Student: The target is the DUF2004 domain-containing protein from Pedobacter.

Target sequence: MITLNFEMYHCSTTQPVKVHINIDDEFWFTSIDGNFKGSFVVDKNDPIGYSTEDAELKEYLEGIGMYLRDNDAKHHLADLLMKKYGDNLKAFQFTNNDILELVADEDTDIEEFGACIKDHIYDDVAFESKLSVVLSKEGDDYTVDFDIN

Starting minibinder: ESREESLEKFIENFNRAIERRLKRSGRDELSDDEYEFILEQMAEIFPENVGFDDEEEFKELFGRR

Folding the sequences together gives this model.
């Protein structure tokens, strides 16, 4: 079971709504501001990529879909970085959708490594939203930070 | 909309998911572990309704039989 929590702006509101999703198998059970609205499924035939039979959830699905696609693109970037730089990178973690933490082995010169990543990273970025990258190495609190977009 | 209406929708939607799961696995009822999962989801979303419910009453709401 996977649980997602995030905020998004819906319609012309000045306050974001809180989205809570529990994923059980193919069904994504969704609440908005603490009120259960229904469930949706992955649907490749729908322009959003997801569909629902619950009319009250339908109005939120475009925003939810945008968040999910953005999140997937960021995770795909992290996976690519681990594959490209697997000799140096040991792990990654998202603190939230906007911050990607990268951990290199203790022998890596992270200032040189971070510069290398930064020079080539846009070949692999498939999103337009901001992502902060925080690079550290094992056993050291020092970080090299940079933003994508 | 009321919390009671939201709970009714939760029960209805979860029963649709149960029906598909049972059909996919060729079973007539959920395991005890699967019922505990549903209870945990209900407690997460509707903490005010988690309590001293009879286990049999709870199971009657989801995937009866």
């Amino acid at each position: 079971m996977i649980t997602l929590n995030f905020e998004m702006y819906h319609c012309s509101t000045t306050q974001p709504v809180k989205v809570h999703i529990n994923i059980d198998d193919e069904f994504w059970f969704t609440s908005i501001d603490g009120n259960f609205k229904g469930s949706f499924v992955v649907d490749k035939n729908d322009p959003i990529g997801y569909s629902t039979e619950d009319a009250e959830l339908k109005e939120y699905l475009e925003g939810i879909g945008m968040y999910l696609r953005d999140n997937d693109a960021k995770h795909h970037l992290a996976d690519l970085l681990m594959k490209k730089y697997g000799d140096n990178l040991k792990a990654f973690q998202f603190t939230n959708n906007d911050i990607l933490e990268l951990v290199a082995d203790e022998d890596t010169d992270i200032e040189e490594f971070g510069a290398c990543i930064k020079d080539h990273i846009y070949d692999d970025v498939a999103f337009e939203s901001k992502l902060s990258v925080v690079l550290s190495k094992e056993g050291d609190d020092y970080t090299v930070d940079f933003d994508i977009n | 909309e009321s919390r009671e209406e939201s709970l009714e929708k939760f029960i209805e939607n979860f029963n649709r998911a149960i029906e598909r799961r049972l059909k996919r696995s060729g079973r007539d009822e959920l395991s005890d572990d699967e019922y505990e999962f549903i209870l945990e989801q209900m407690a997460e979303i509707f903490p005010e309704n988690v309590g001293f419910d009879d286990e049999e009453e709870f199971k009657e709401l989801f995937g009866r039989r």

All structures and effects on binding here are computed, so they are plausible estimates rather than measurements.

Does changing the binder's lysine 9 to leucine leave it with less affinity than the starting design?

Tutor: No, it is predicted to have more. The starting design has no reliable placement on the target, whereas Leu9, in the first helix, rests against target Phe36 and Lys37. Leucine probably suits that aromatic ring better and avoids putting two positive charges together. This change carries forward.

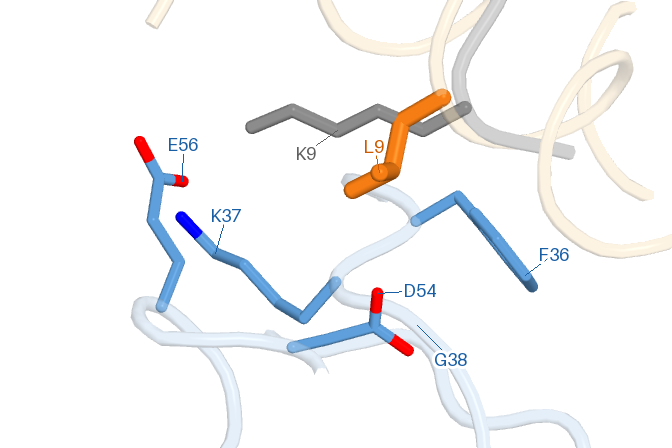
Lysine 9 to leucine near target Phe36 and Lys37, with the old side chain gray, the new one orange and target residues blue. Throughout, dashed lines are the polar contacts of just the one model drawn; the text goes by what most predictions agree on, which may be fewer bonds.

Student: Is changing phenylalanine 10 to methionine, asparagine 13 to glutamine and arginine 16 to tyrosine bad news for binding?

Tutor: Yes, very bad news in the prediction. In the binder's first helix, Phe10 touches target Phe36, Asn13 hydrogen-bonds to target Ser39 and Asp54, and Arg16 forms salt bridges with target Glu53 and Asp54. With all three replaced, no convincing complex forms, though the blame cannot be divided here.

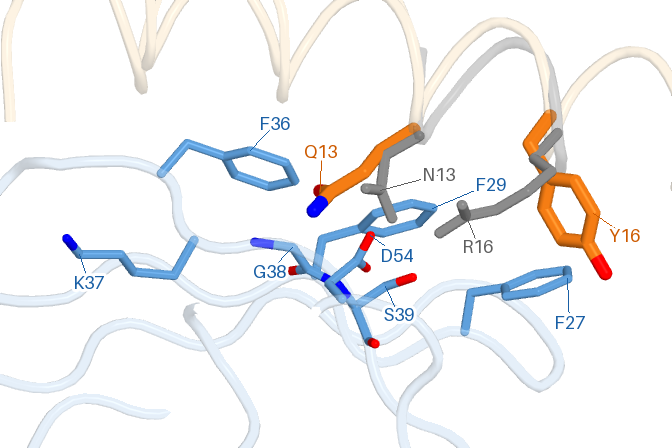
Asparagine 13 to glutamine and arginine 16 to tyrosine, with target Phe36, Ser39 and Asp54.

Student: Does arginine 3 to serine damage the interface?

Tutor: Yes, binding is expected to suffer. Arg3, early in the first helix, hydrogen-bonds to the backbone of target Gly34. Serine makes no lasting contact, probably because it is too short to reach.

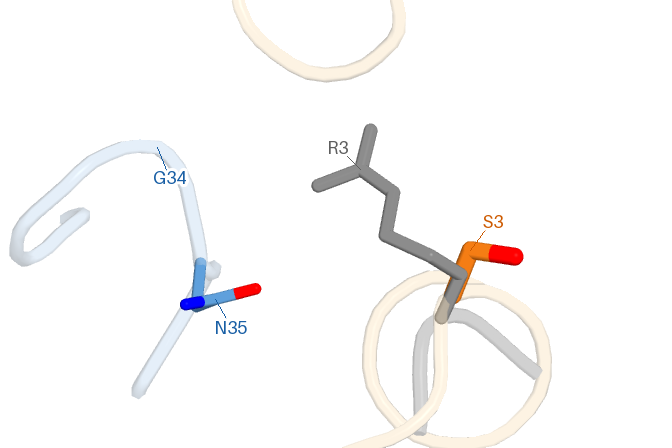
Arginine 3 to serine, with target Gly34 and Asn35.

Student: Is a variant with glutamate 1 to glycine, arginine 3 to leucine and arginine 24 to isoleucine worse at binding than the best design so far?

Tutor: Yes, it is predicted to be far worse, with no dependable placement. It gives up Glu1's salt bridge to target Lys37, Arg3's hydrogen bond to target Gly34, and Arg24's salt bridges to target Asp25 and Glu26. Losing polar links at both ends of the first helix may be too much.

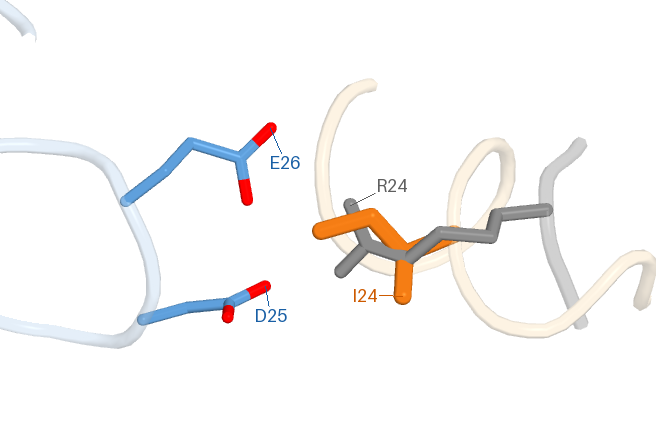
Arginine 24 to isoleucine, with target Asp25 and Glu26.

Student: What is your best estimate for glutamate 1 to glutamine, arginine 3 to lysine and asparagine 13 to serine: is binding strengthened, weakened or preserved?

Tutor: Weakened, by this estimate. Gln1 only grazes the target, and Lys3 loses the bond to target Gly34. The smaller Ser13 still reaches target Phe36 and Asp54, but no longer Gly38 or Ser39. Binder Ser6 and Phe46 also let go of target Phe36. Any of these losses could contribute.

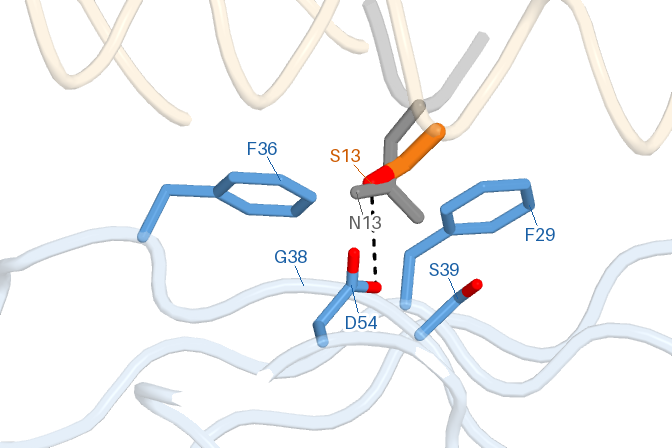
Asparagine 13 to serine, with target Phe36, Gly38, Ser39 and Asp54.

Student: Does the variant with asparagine 13 to tyrosine, arginine 21 to methionine and phenylalanine 37 to asparagine retain less affinity?

Tutor: Yes, far less is predicted, and its position on the target becomes uncertain. Besides Asn13's hydrogen bonds, it removes Arg21's salt bridge to target Asp24 and the packing of Phe37, in the second helix, against target Met1 and Asp24. Tyrosine may also be too bulky, but its effect is not isolated.

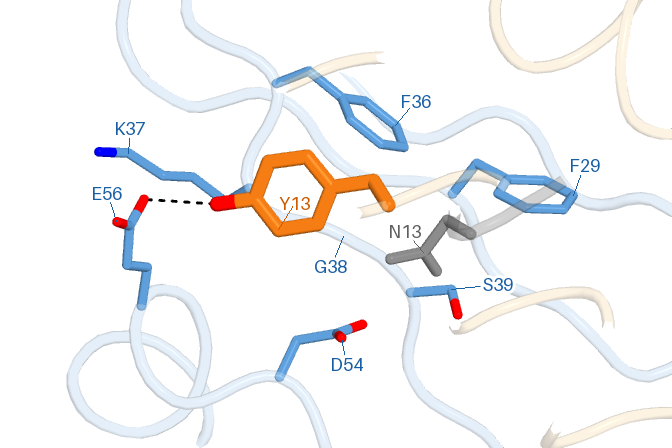
Asparagine 13 to tyrosine, with target Phe29, Phe36, Ser39 and Asp54.

Student: Is glutamate 1 to glutamine, on its own, bad news for binding?

Tutor: No, the prediction is good news. At the binder's tip, Glu1 pairs with target Lys37 but sits near the negative target Glu56. Neutral Gln1 hydrogen-bonds to target Lys37 and the Phe36 backbone, and lies against Glu56. It probably relieves repulsion while keeping a polar link. It joins Leu9 in the best design so far.

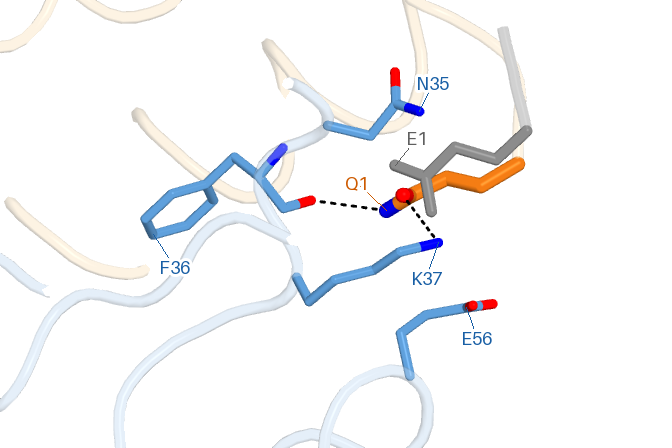
Glutamate 1 to glutamine, with target Phe36, Lys37 and Glu56.

Student: Can you tell me whether asparagine 49 to glutamine damages the interface?

Tutor: Yes, modelled binding suffers greatly. Asn49, in the second helix, has no stable contact, while the longer Gln49 hydrogen-bonds to the backbone of target Gly34. However, binder Arg3 and Ser6 lose their bonds to the target backbone, and binder Glu12 approaches the like-charged target Asp54. These costs may outweigh some new packing on target Met1 and Phe29.

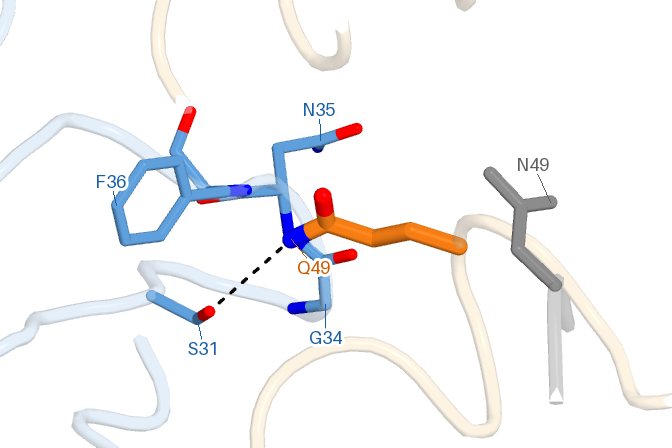
Asparagine 49 to glutamine, with target Ser31, Gly34 and Phe36.

Student: Is a variant with alanine 17 to methionine, aspartate 28 to proline and asparagine 49 to glutamine worse at binding?

Tutor: No, it is predicted to be better. Met17, in the first helix, meets target Phe27 and Phe29 as alanine does, perhaps covering the rings more fully. Loop position 28 and position 49 have no persistent contact before or after. The contacts do not explain why this combination succeeds where Gln49 alone fails. All three changes carry forward.

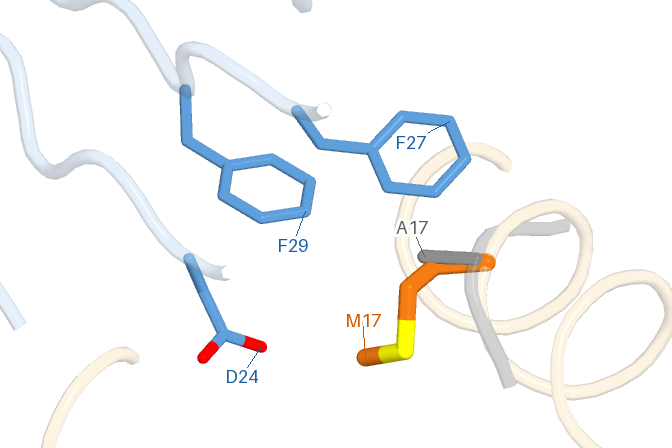
Alanine 17 to methionine, with target Asp24, Phe27 and Phe29.

Student: Would you estimate that glutamate 4 to leucine, phenylalanine 46 to glycine and glutamate 48 to glutamine strengthen, weaken or preserve binding?

Tutor: They weaken it, by this prediction. Position 4 has no steady contact either way. In the second helix, Gln48 gains hydrogen bonds to target His20 and Asn22, but Gly46 loses the packing on target Phe36 and may loosen the helix. The binder shifts, and its Gln1 loses its contacts.

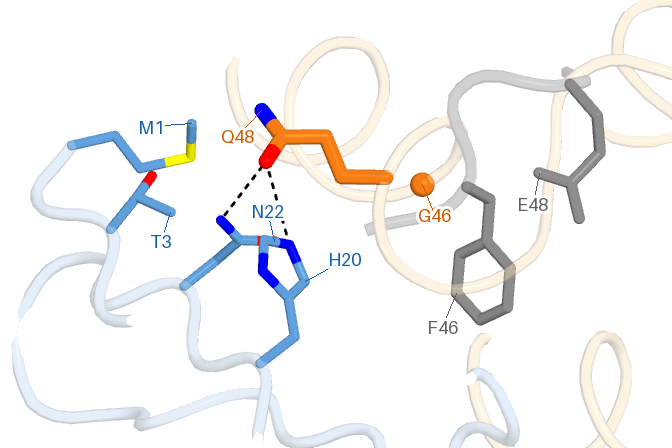
Glutamate 48 to glutamine and phenylalanine 46 to glycine, with target His20 and Asn22.

Student: Does the asparagine 13 to valine variant retain less affinity than the best design so far?

Tutor: Yes, its computed affinity is far lower, and it has no trustworthy placement. Asn13 fits against target Phe36 and Gly38 while hydrogen-bonding to Ser39 and Asp54. Valine's side chain cannot make those bonds, which this version of the binder seems to need.

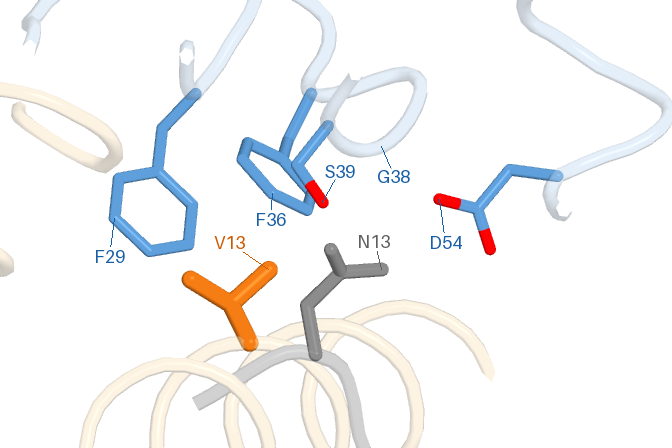
Asparagine 13 to valine, with target Phe36, Gly38, Ser39 and Asp54.

Student: Is phenylalanine 37 to alanine bad news for binding?

Tutor: Yes, it is bad news as modelled. Binder Phe37 lies against target Met1 and Asp24, and alanine is apparently too small to do so. The binder shifts, and its Arg3 and Ser6 lose their hydrogen bonds to the target backbone.

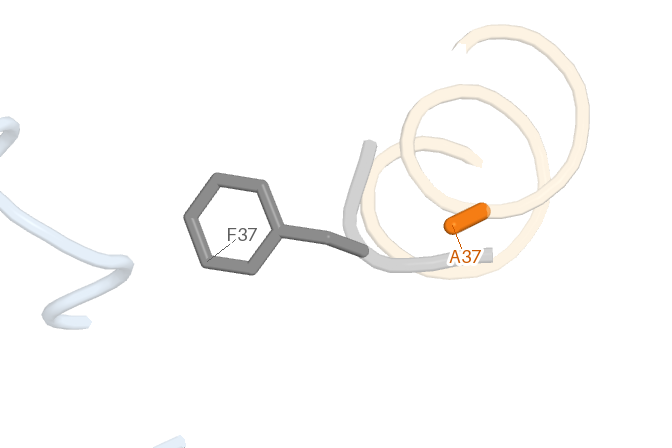
Phenylalanine 37 to alanine, with no target residue close enough to be drawn.

Student: Does phenylalanine 10 to histidine harm the interface?

Tutor: Yes, predicted binding suffers severely, with no clear docking position. Binder Phe10 presses against target Phe36. Histidine is also aromatic, but smaller and more polar, so this spot probably needs hydrophobic bulk rather than just a ring.

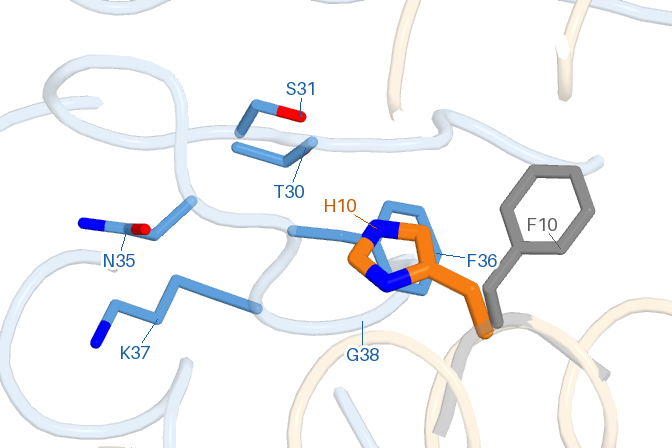
Phenylalanine 10 to histidine, with target Ser31, Phe36 and Gly38.

Student: Is the isoleucine 45 to threonine variant worse at binding?

Tutor: Yes, it is expected to be far worse. Ile45 reaches target Phe36 from the second helix, and with threonine the complex becomes uncertain. Both side chains are branched, but threonine is shorter and brings a hydroxyl, which likely suits this oily patch poorly.

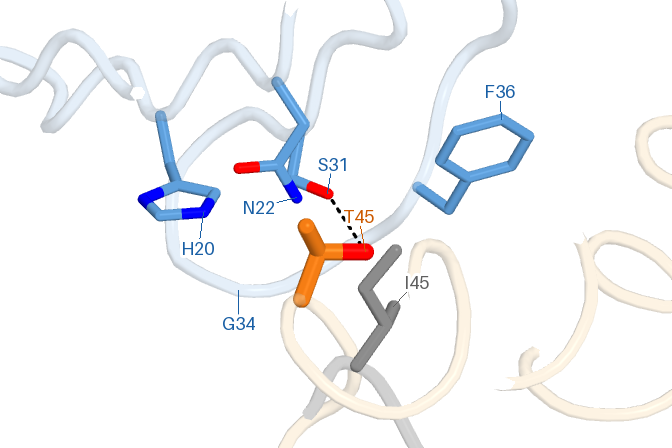
Isoleucine 45 to threonine, with target Asn22, Ser31 and Phe36.

Student: By your best estimate, does arginine 16 to tyrosine alone strengthen, weaken or preserve binding?

Tutor: It greatly weakens predicted binding, leaving no reliable arrangement. Tyrosine cannot replace Arg16's salt bridges to target Glu53 and Asp54, which suggests that this acidic loop wants a positive partner.

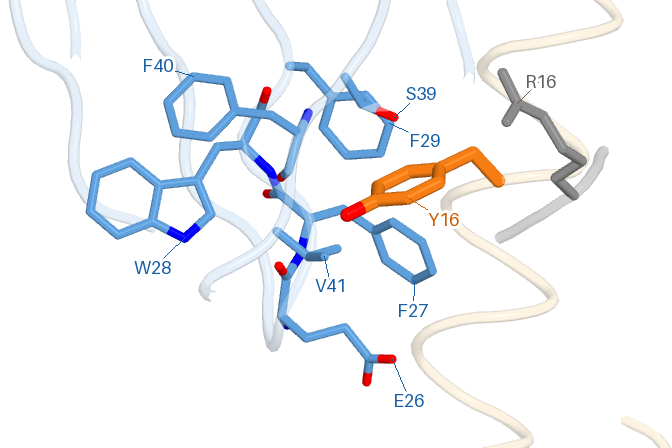
Arginine 16 to tyrosine, with target Phe27, Phe29 and Ser39.

Student: Does the variant with asparagine 13 to valine, glutamate 19 to arginine and glutamate 48 to glutamine retain less affinity than the best design so far?

Tutor: No, it is predicted to hold more, and all three changes are kept. Val13 gives up asparagine's hydrogen bonds but nestles against target Phe29 as well as Phe36 and Gly38. Gln48 hydrogen-bonds to target His20 and Asn22, where glutamate has no lasting contact. Position 19, in the first helix, has none either way, though arginine may suit the target's negative charge.

Valine alone fares very poorly, and Gln48 appears in an earlier losing variant, so the gain seems to depend on the combination. Perhaps new bonds from the second helix make those of Asn13 dispensable.

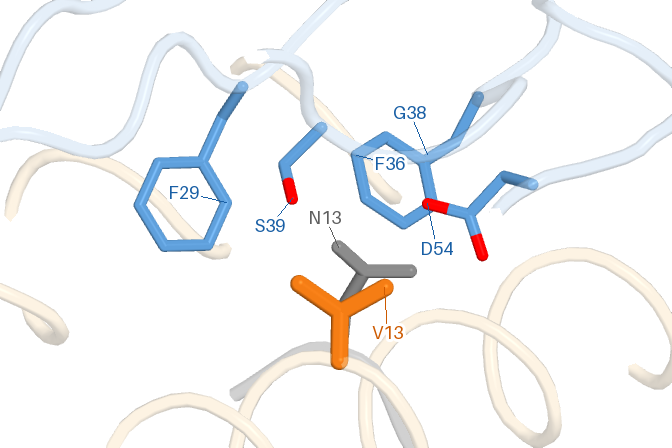
Asparagine 13 to valine, with target Phe29, Phe36 and Gly38.

Student: Which design is best overall?

Tutor: This last variant, which has a confidently modelled interface and is predicted to bind far better than the start. It carries Gln1, Leu9, Val13, Met17, Arg19, Pro28, Gln48 and Gln49.

Final sequence: QSREESLELFIEVFNRMIRRRLKRSGRPELSDDEYEFILEQMAEIFPQQVGFDDEEEFKELFGRR

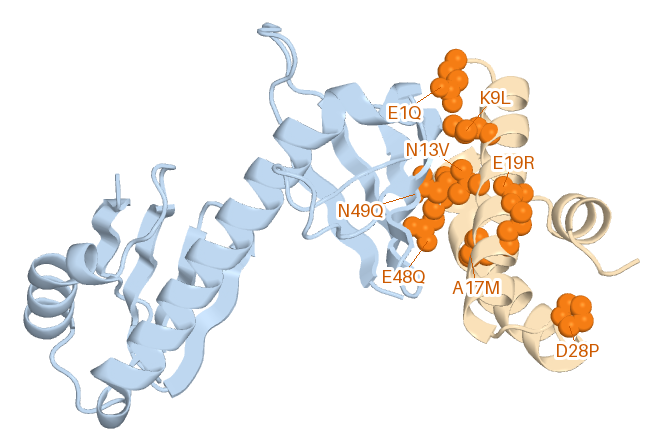
The final complex, with the target pale blue, the binder pale orange and side chains that differ from the start as orange spheres.

Student: What does this target want from a binder?

Tutor: The predictions favor hydrophobic side chains over the target's strand residues Phe27, Phe29 and Phe36, supplied by binder Leu9, Phe10, Val13, Met17, Met42 and Ile45. Beside that patch they favor positive charge: binder Arg16 and Arg20 pair with target Asp54 and Glu53, and binder Arg21 and Arg24 with target Asp24, Asp25 and Glu26.

Neutral hydrogen-bonding groups complete the interface. Binder Gln1 meets target Phe36 and Lys37, Gln48 meets target His20 and Asn22, and, in the final complex, Gln49 meets target Asn22 and Ser31.

The predictions discourage polar replacements at binder positions 10 and 45, losing the charge at 16, an acid at 1, and trimming Arg3 or Phe37 to small residues. Valine at 13 and glutamine at 49 are favored only alongside other changes, since each alone sharply lowers predicted binding.